Researcher: An arginine stands out on the helical face of our target, nitrogen regulatory protein P-II from Actinomycetes. The binder is a nanobody, numbered sequentially along its chain rather than by an antibody scheme.

Target: MRDVKRIELVVESGVAGRFLGALDSLGLTHRTVIPGIYGRGQHGERGGDPFSTFDNTFVLVAVDPDRIDEVLLALRPLLESVGGMCLVSDAQSVRY

Starting nanobody: QVKLEESGGGLVQAGGSLRLSCAASGSTFSLNLMGWFRQAPGKEREFVADINASGSYIYYADSVKGRFTIYRDNYKNTVYLQMNSLKPEDTAVYYCNAVSYALGIEYWGQGTQVTVSS

Predicted complex (target, then binder):
């Protein structure tokens, strides 16, 4: 097992590509994306209705602990411009 | 420092086309992402389109997909937004945006007005 930082992003689906593009530029191409989720963020309630065009997207990615500050620095202006929630937690990767 | 200067806005009839330009000047070597946002009167600013430095990632808001095309000329440090099949609901001030991932900084232009008449 190895230590990782777990990043969980909840962002409006219409802008999720900005975040996925940033993760790709950082070499973080192995992530889980779940479109069409419901939640309440800094900009009010989003999604939850599978027939709605205002869905949120959930992104899960594991990051080496020595890279977490670099990744958060890159994500910060995106969160400031379009909003969203970004949670960071400690975790252990079983396979990696 | 980076300065962003938009141009190309104006008045156009519905169904028409415009091309916006955003020229970046200053310390532009670290700009990873450039794009466009817009703000109509009384509404919040909304995302329109993004392009990364290599052009390998291009994203559009659903409301403009298929009508707008973003592209970038890195020689001129300029991003363009080709807007076709314009609708009255596209009327807004269009803002250029640029992001440096390494610096954690975003830059905004002053905006250019686009008005689409019926």

How do they meet?

Modeller: Every structure and effect described here is computed, not measured. The target's Arg18 lies against the nanobody's framework residues Phe37 and Phe47 and pairs with Asp50 of CDR2. The rest of CDR2 covers the target's Gly17 and Gly21, while CDR3 reaches Ala22, Ser25, Ala74 and Pro77. Each candidate is compared with the current lead, initially this design.

Researcher: What does D50N do to the nanobody?

Modeller: It is predicted to be harmful. Asp50 forms a salt bridge with the target's Arg18, and with Asn the model finds no reliable binding arrangement. Asn is similar in size but neutral, so the missing charge is the likely cause.

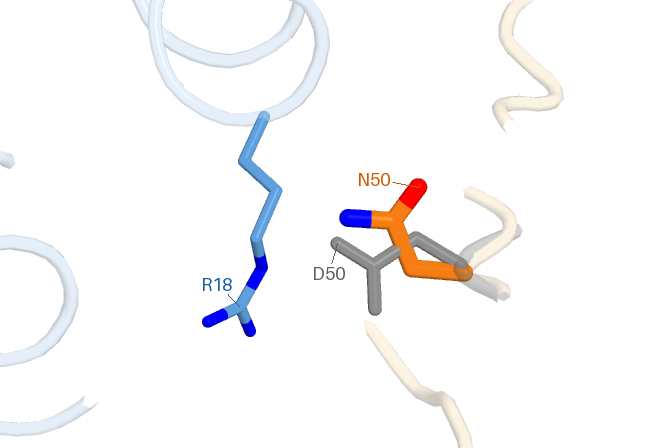
D50N overlaid on the earlier pose near Arg18, with the old side chain gray, the new one orange and target residues blue. Throughout, dashed lines are the polar contacts of just the one model drawn; the text counts only contacts that most of the models share.

Researcher: And L103F, in CDR3?

Modeller: This substitution is predicted to weaken binding, leaving the placement uncertain. Leu103 only grazes the target's Leu73 and Arg76, so its contacts offer little explanation.

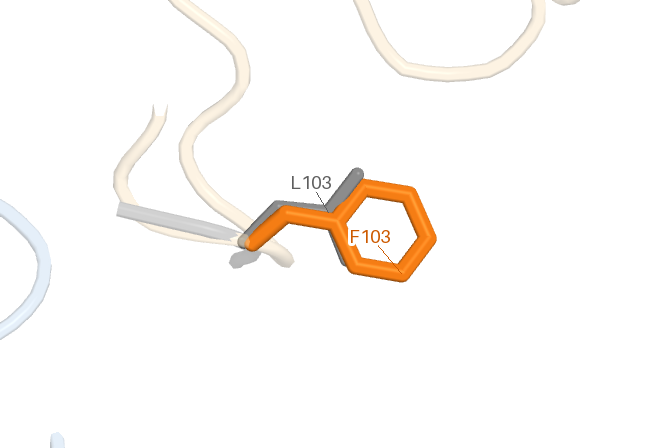
L103F overlaid on the earlier pose, with no target residue close enough to draw.

Researcher: How about Y57R with G104K?

Modeller: The pair is predicted to be harmful. Tyr57 rests on the target's Gly21, Gly104 skims Leu73, Arg76 and Pro77, and the candidate has no dependable pose. Two added positive charges may suit this arginine-bearing site poorly, but neither is tested alone.

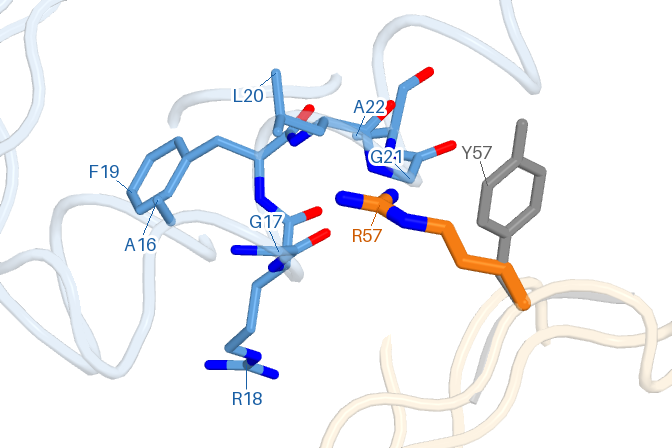
Y57R overlaid on the earlier pose, near target residues Ala16 through Ala22.

Researcher: What about G104R and E106D?

Modeller: Together they are predicted to weaken binding, and no convincing complex emerges. Arg puts bulk and positive charge where Gly104 sits beside the target's Arg76. Asp shortens Glu106, which lies on the target's Pro77, while keeping its negative charge near Glu80. Either could contribute.

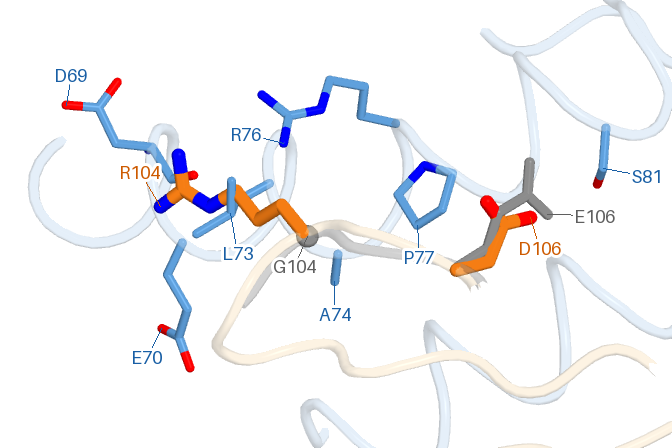
G104R and E106D overlaid on the earlier pose, near the target's Leu73, Arg76 and Pro77.

Researcher: Suppose we combine L33Y and Y101R.

Modeller: That is predicted to be harmful. Leu33 in CDR1 lightly touches the target's Arg18 and Leu78, while Tyr101 in CDR3 covers Ala22, Ser25 and Ala74. Trading that ring for a flexible, charged chain could explain why the pose becomes uncertain, though Tyr33 also adds bulk.

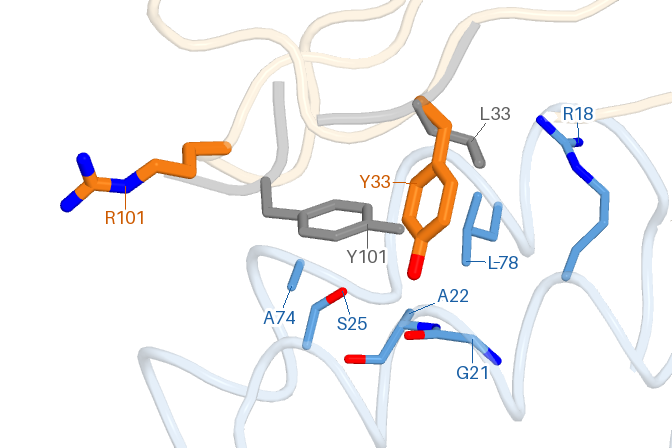
L33Y and Y101R overlaid on the earlier pose, near the target's Arg18, Ala22, Ser25 and Ala74.

Researcher: What happens with L103Y and E106W?

Modeller: Binding is predicted to weaken. Large aromatics replace the peripheral Leu103 and the Glu106 lying on the target's Pro77, and the nanobody cannot be placed with confidence. Crowding is possible, but the contacts don't establish it.

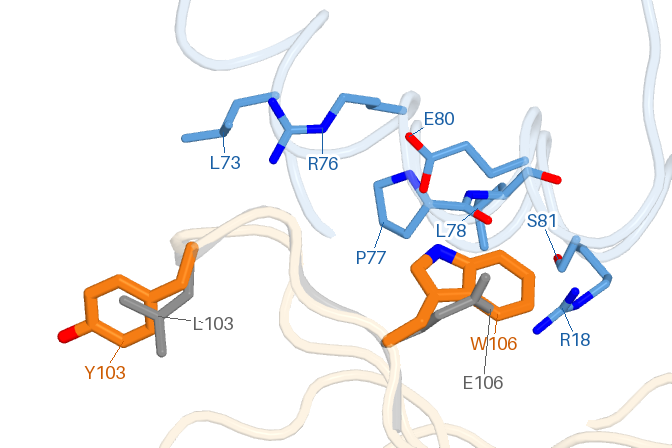
L103Y and E106W overlaid on the earlier pose, near the target's Leu73, Arg76, Pro77 and Glu80.

Researcher: And Y101H by itself?

Modeller: It is predicted to be harmful, with no trustworthy pose. The target's Ala22, Ser25 and Ala74 have small side chains that leave room for tyrosine's broad ring. The smaller, more polar histidine probably covers them less well.

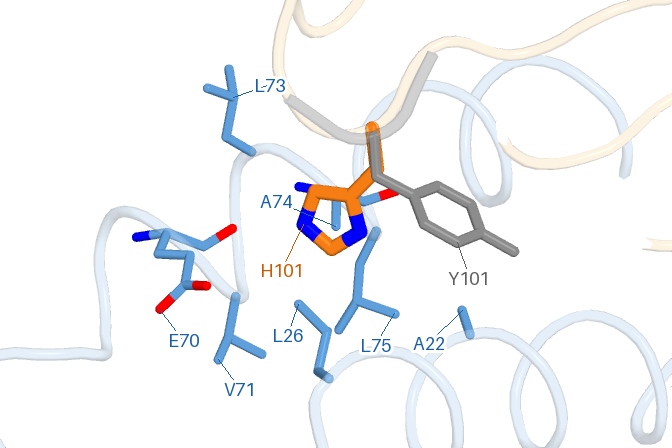
Y101H overlaid on the earlier pose, near the target's Ala22, Leu73 and Ala74.

Researcher: What does Y59V do in CDR2?

Modeller: It is predicted to strengthen binding greatly, and this candidate becomes the current lead. Tyr59 lies on the target's Gly17, whereas Val59 meets both Gly17 and Arg18. A compact side chain may let the surfaces settle together better. The nanobody's Phe47 gains contact with Val82 and Tyr57 with Leu20, although Phe37 and Asn97 lose their contacts with Arg18.

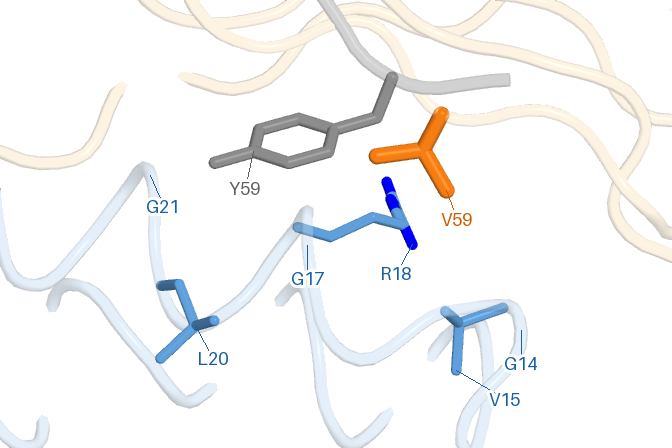
Y59V near the target's Val15, Gly17 and Arg18.

Researcher: How does E106S fare?

Modeller: It is predicted to be helpful and joins Val59 in the current lead. Glu106 presses on the target's Pro77 but brings its charge close to Glu80. Ser only brushes Pro77, and the nanobody's Tyr57 loses contact with Asp24, so relief of charge repulsion is the likeliest benefit.

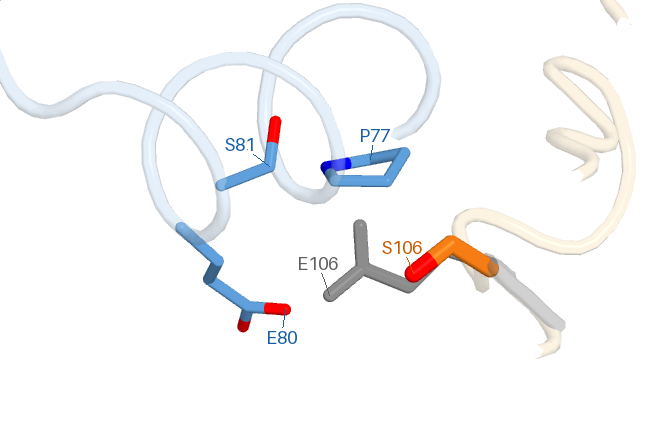
E106S near the target's Pro77, Glu80 and Ser81.

Researcher: And I105K, next door?

Modeller: This one is predicted to weaken binding. Ile105 grazes the target's Arg76 and Pro77, and Lys only Pro77. Elsewhere, the nanobody's Arg45 and Tyr57 gain hydrogen bonds to the target backbone, but Phe37, Phe47 and Tyr57 lose packing on Ser81, Arg18 and Gly21, respectively. That aromatic packing may matter more.

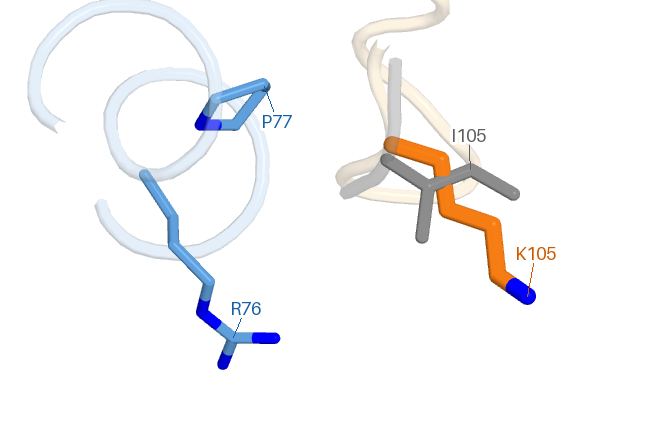
I105K near the target's Arg76 and Pro77.

Researcher: What about I105N?

Modeller: It is predicted to be very harmful. Asn keeps the same faint contacts as Ile, so nothing local explains the size of the effect. Again Phe37 comes away from the target's Ser81 and Phe47 from Arg18, despite new hydrogen bonds to Arg18. Ile105 may support the interface indirectly by shaping CDR3.

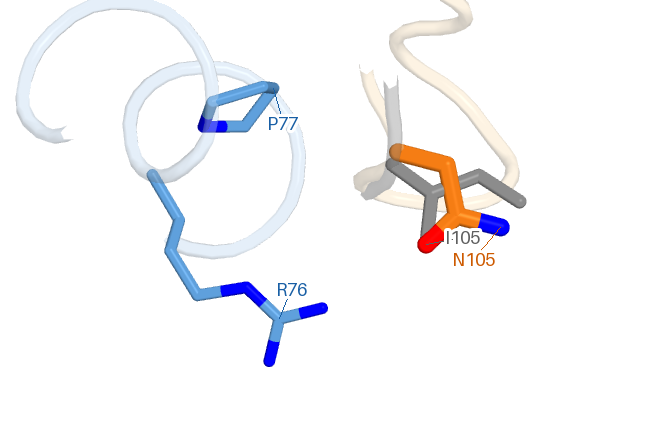
I105N near the target's Arg76 and Pro77.

Researcher: How do V99P and Y101L behave together?

Modeller: They are predicted to weaken binding severely, leaving no credible pose. Val99 fits against the target's Pro77 and Leu78, and proline could distort the loop there. Leu also removes the ring covering Ala22, Ser25 and Ala74. Their effects can't be separated.

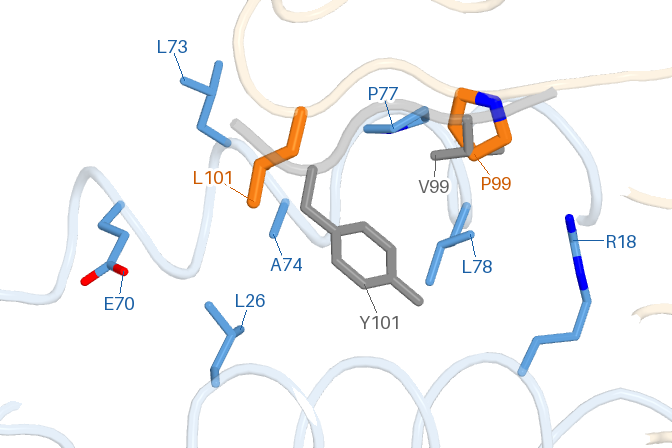
V99P and Y101L overlaid on the earlier pose, near the target's Ala74, Pro77 and Leu78.

Researcher: And V59N with I105K?

Modeller: The combination is predicted to be harmless, with no real gain, so the current lead stays. Asn59 touches the target's Gly17 and Arg18, Lys105 skims Pro77, and Tyr57 regains its hydrogen bond to Asp24. Since Lys105 alone is unfavorable, Asn59 seems to compensate, suggesting that compactness matters more than hydrophobicity at position 59.

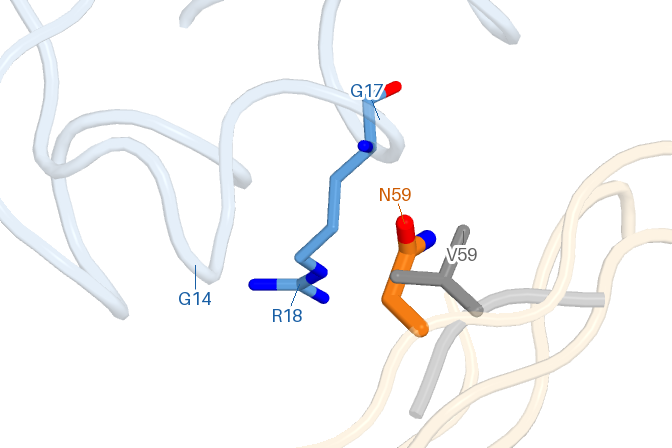
V59N near the target's Gly14, Gly17 and Arg18.

Researcher: What about I105K with S106N?

Modeller: This pair is predicted to strengthen binding, and both substitutions enter the current lead. Where Ser106 hardly reaches the target's Pro77, Asn packs against it and hydrogen-bonds to its backbone and to Glu80. A neutral amide can donate hydrogen bonds to the acid that the original Glu would repel. Lys105 remains peripheral and is unfavorable alone, so Asn106 probably supplies the gain.

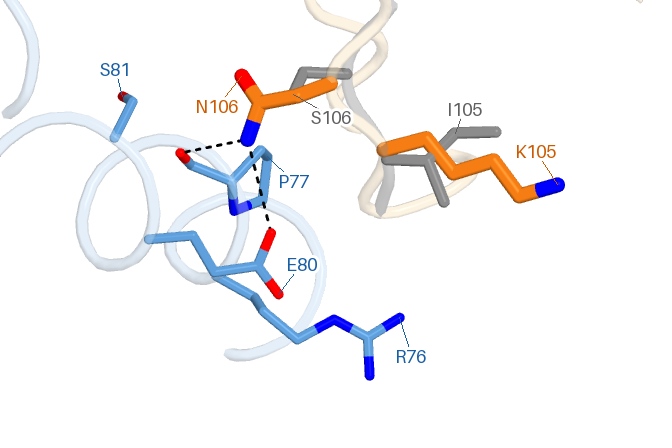
I105K and S106N near the target's Arg76, Pro77, Glu80 and Ser81.

Researcher: What do L33F and N106T do?

Modeller: They are predicted to be harmful. Phe33 makes fuller contact than Leu, lying on the target's Gly17 and Arg18. Thr106 touches Pro77, Leu78 and Ser81, but exchanges Asn's hydrogen bonds for one to Ser81. The nanobody shifts, with Phe47 leaving Arg18 for Gly14 and Phe37 leaving Ser81. Either substitution could drive the move.

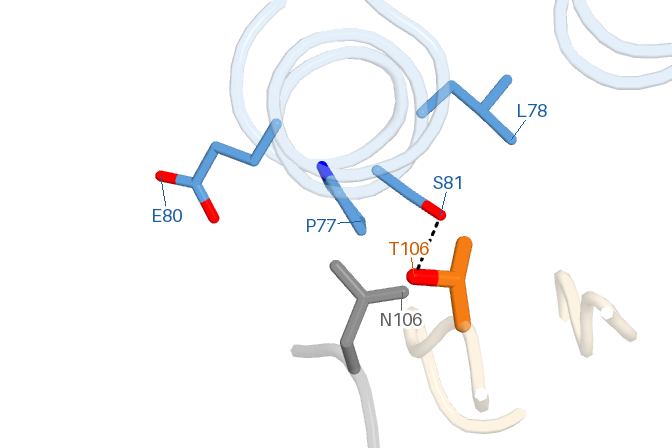
N106T near the target's Pro77, Leu78, Glu80 and Ser81.

Researcher: And L31I with L103F?

Modeller: Binding is predicted to stay about the same, and neither is kept. Position 31 in CDR1 has no lasting target contact either way, and Phe103 just brushes the target's Leu73. Tyr57 swaps its contacts with Gly17 for Asp24. L103F is unfavorable in the starting design, so its effect apparently depends on the surrounding sequence.

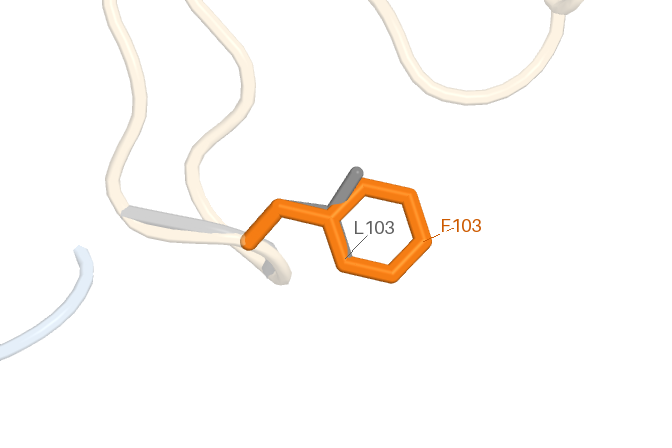
L103F, with no target residue close enough to draw.

Researcher: How about D50E and Y101G?

Modeller: These are predicted to be highly harmful, and the model no longer settles on a pose. Glu keeps the charge, but its extra length may misalign the salt bridge with the target's Arg18. Gly strips away the side chain covering Ala22, Ser25 and Ala74. Neither can be singled out.

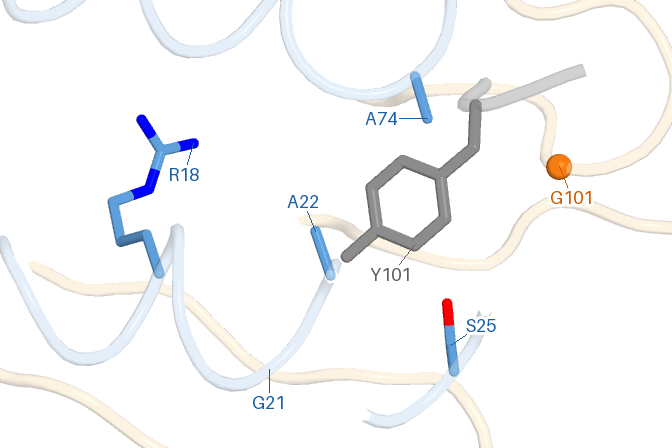
Y101G overlaid on the earlier pose, near the target's Ala22, Ser25 and Ala74.

Researcher: What happens with Y57H and A102G?

Modeller: They are predicted to be helpful, and the current lead takes both. His57 still rests on the target's Gly21 but gives up Tyr's packing and backbone hydrogen bond at Gly17. Gly102, like Ala, only grazes Leu73. The contacts don't explain the gain, which could come from the smaller ring, a more flexible CDR3, or both.

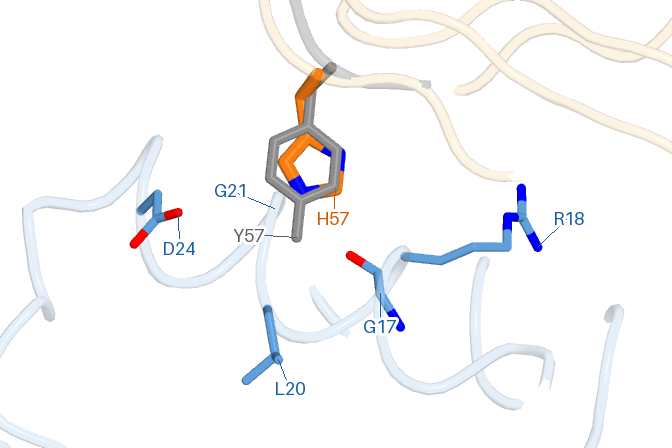
Y57H near the target's Gly17, Gly21 and Asp24.

Researcher: And G102S?

Modeller: It is predicted to be harmless but no improvement, so Gly stays. Ser makes the same glancing contact with the target's Leu73, while the nanobody's Phe47 picks up Val82. Position 102 seems to tolerate either small residue.

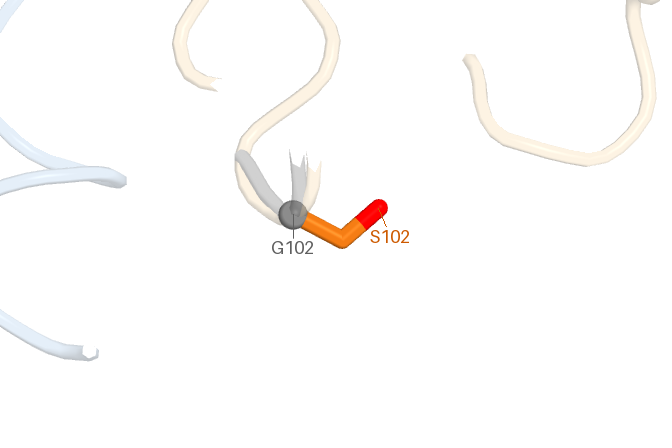
G102S, with no target residue close enough to draw.

Researcher: Which design comes out best overall?

Modeller: The one carrying Y57H, Y59V, A102G, I105K and E106N relative to the start. It is predicted to bind far more strongly, with a confidently modelled interface.

Final nanobody: QVKLEESGGGLVQAGGSLRLSCAASGSTFSLNLMGWFRQAPGKEREFVADINASGSHIVYADSVKGRFTIYRDNYKNTVYLQMNSLKPEDTAVYYCNAVSYGLGKNYWGQGTQVTVSS

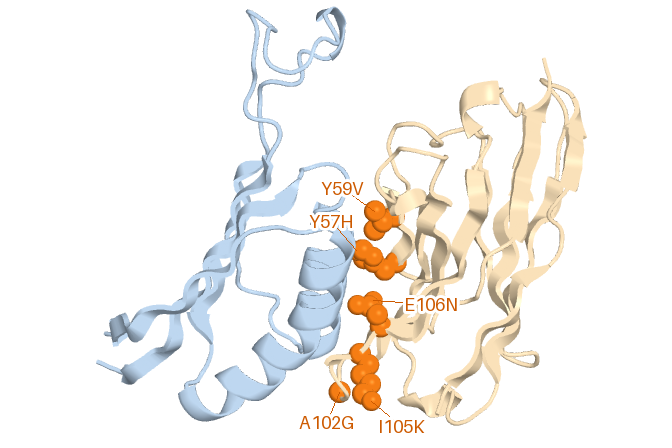
The final complex, with the target pale blue, the nanobody pale orange and side chains that differ from the start as orange spheres.

Researcher: So what does this target want from a binder?

Modeller: The predictions favor an aspartate at nanobody position 50 to pair with the target's Arg18, with Phe37 and Phe47 packed around that arginine. Nearby, they favor a compact residue at 59 against Gly17 and Arg18, and a ring at 57 over Gly21.

In CDR3, they favor Tyr101 across the target's Ala22, Ser25 and Ala74, hydrophobic Val99 against Pro77 and Leu78, and a neutral hydrogen-bond donor at 106, preferably Asn, facing Pro77 and Glu80. In the final model, the backbone of Gly104 also hydrogen-bonds to the target's Arg76, and framework Trp108 rests on Ser81.

They argue against neutralizing Asp50, replacing Tyr101 or placing an acid beside the target's Glu80. Long, positive side chains at 104 are suspect, though seen only in paired substitutions. Position 105 needs care despite its faint contacts, and extra hydrogen bonds appear to be a poor trade when the framework phenylalanines lose their packing.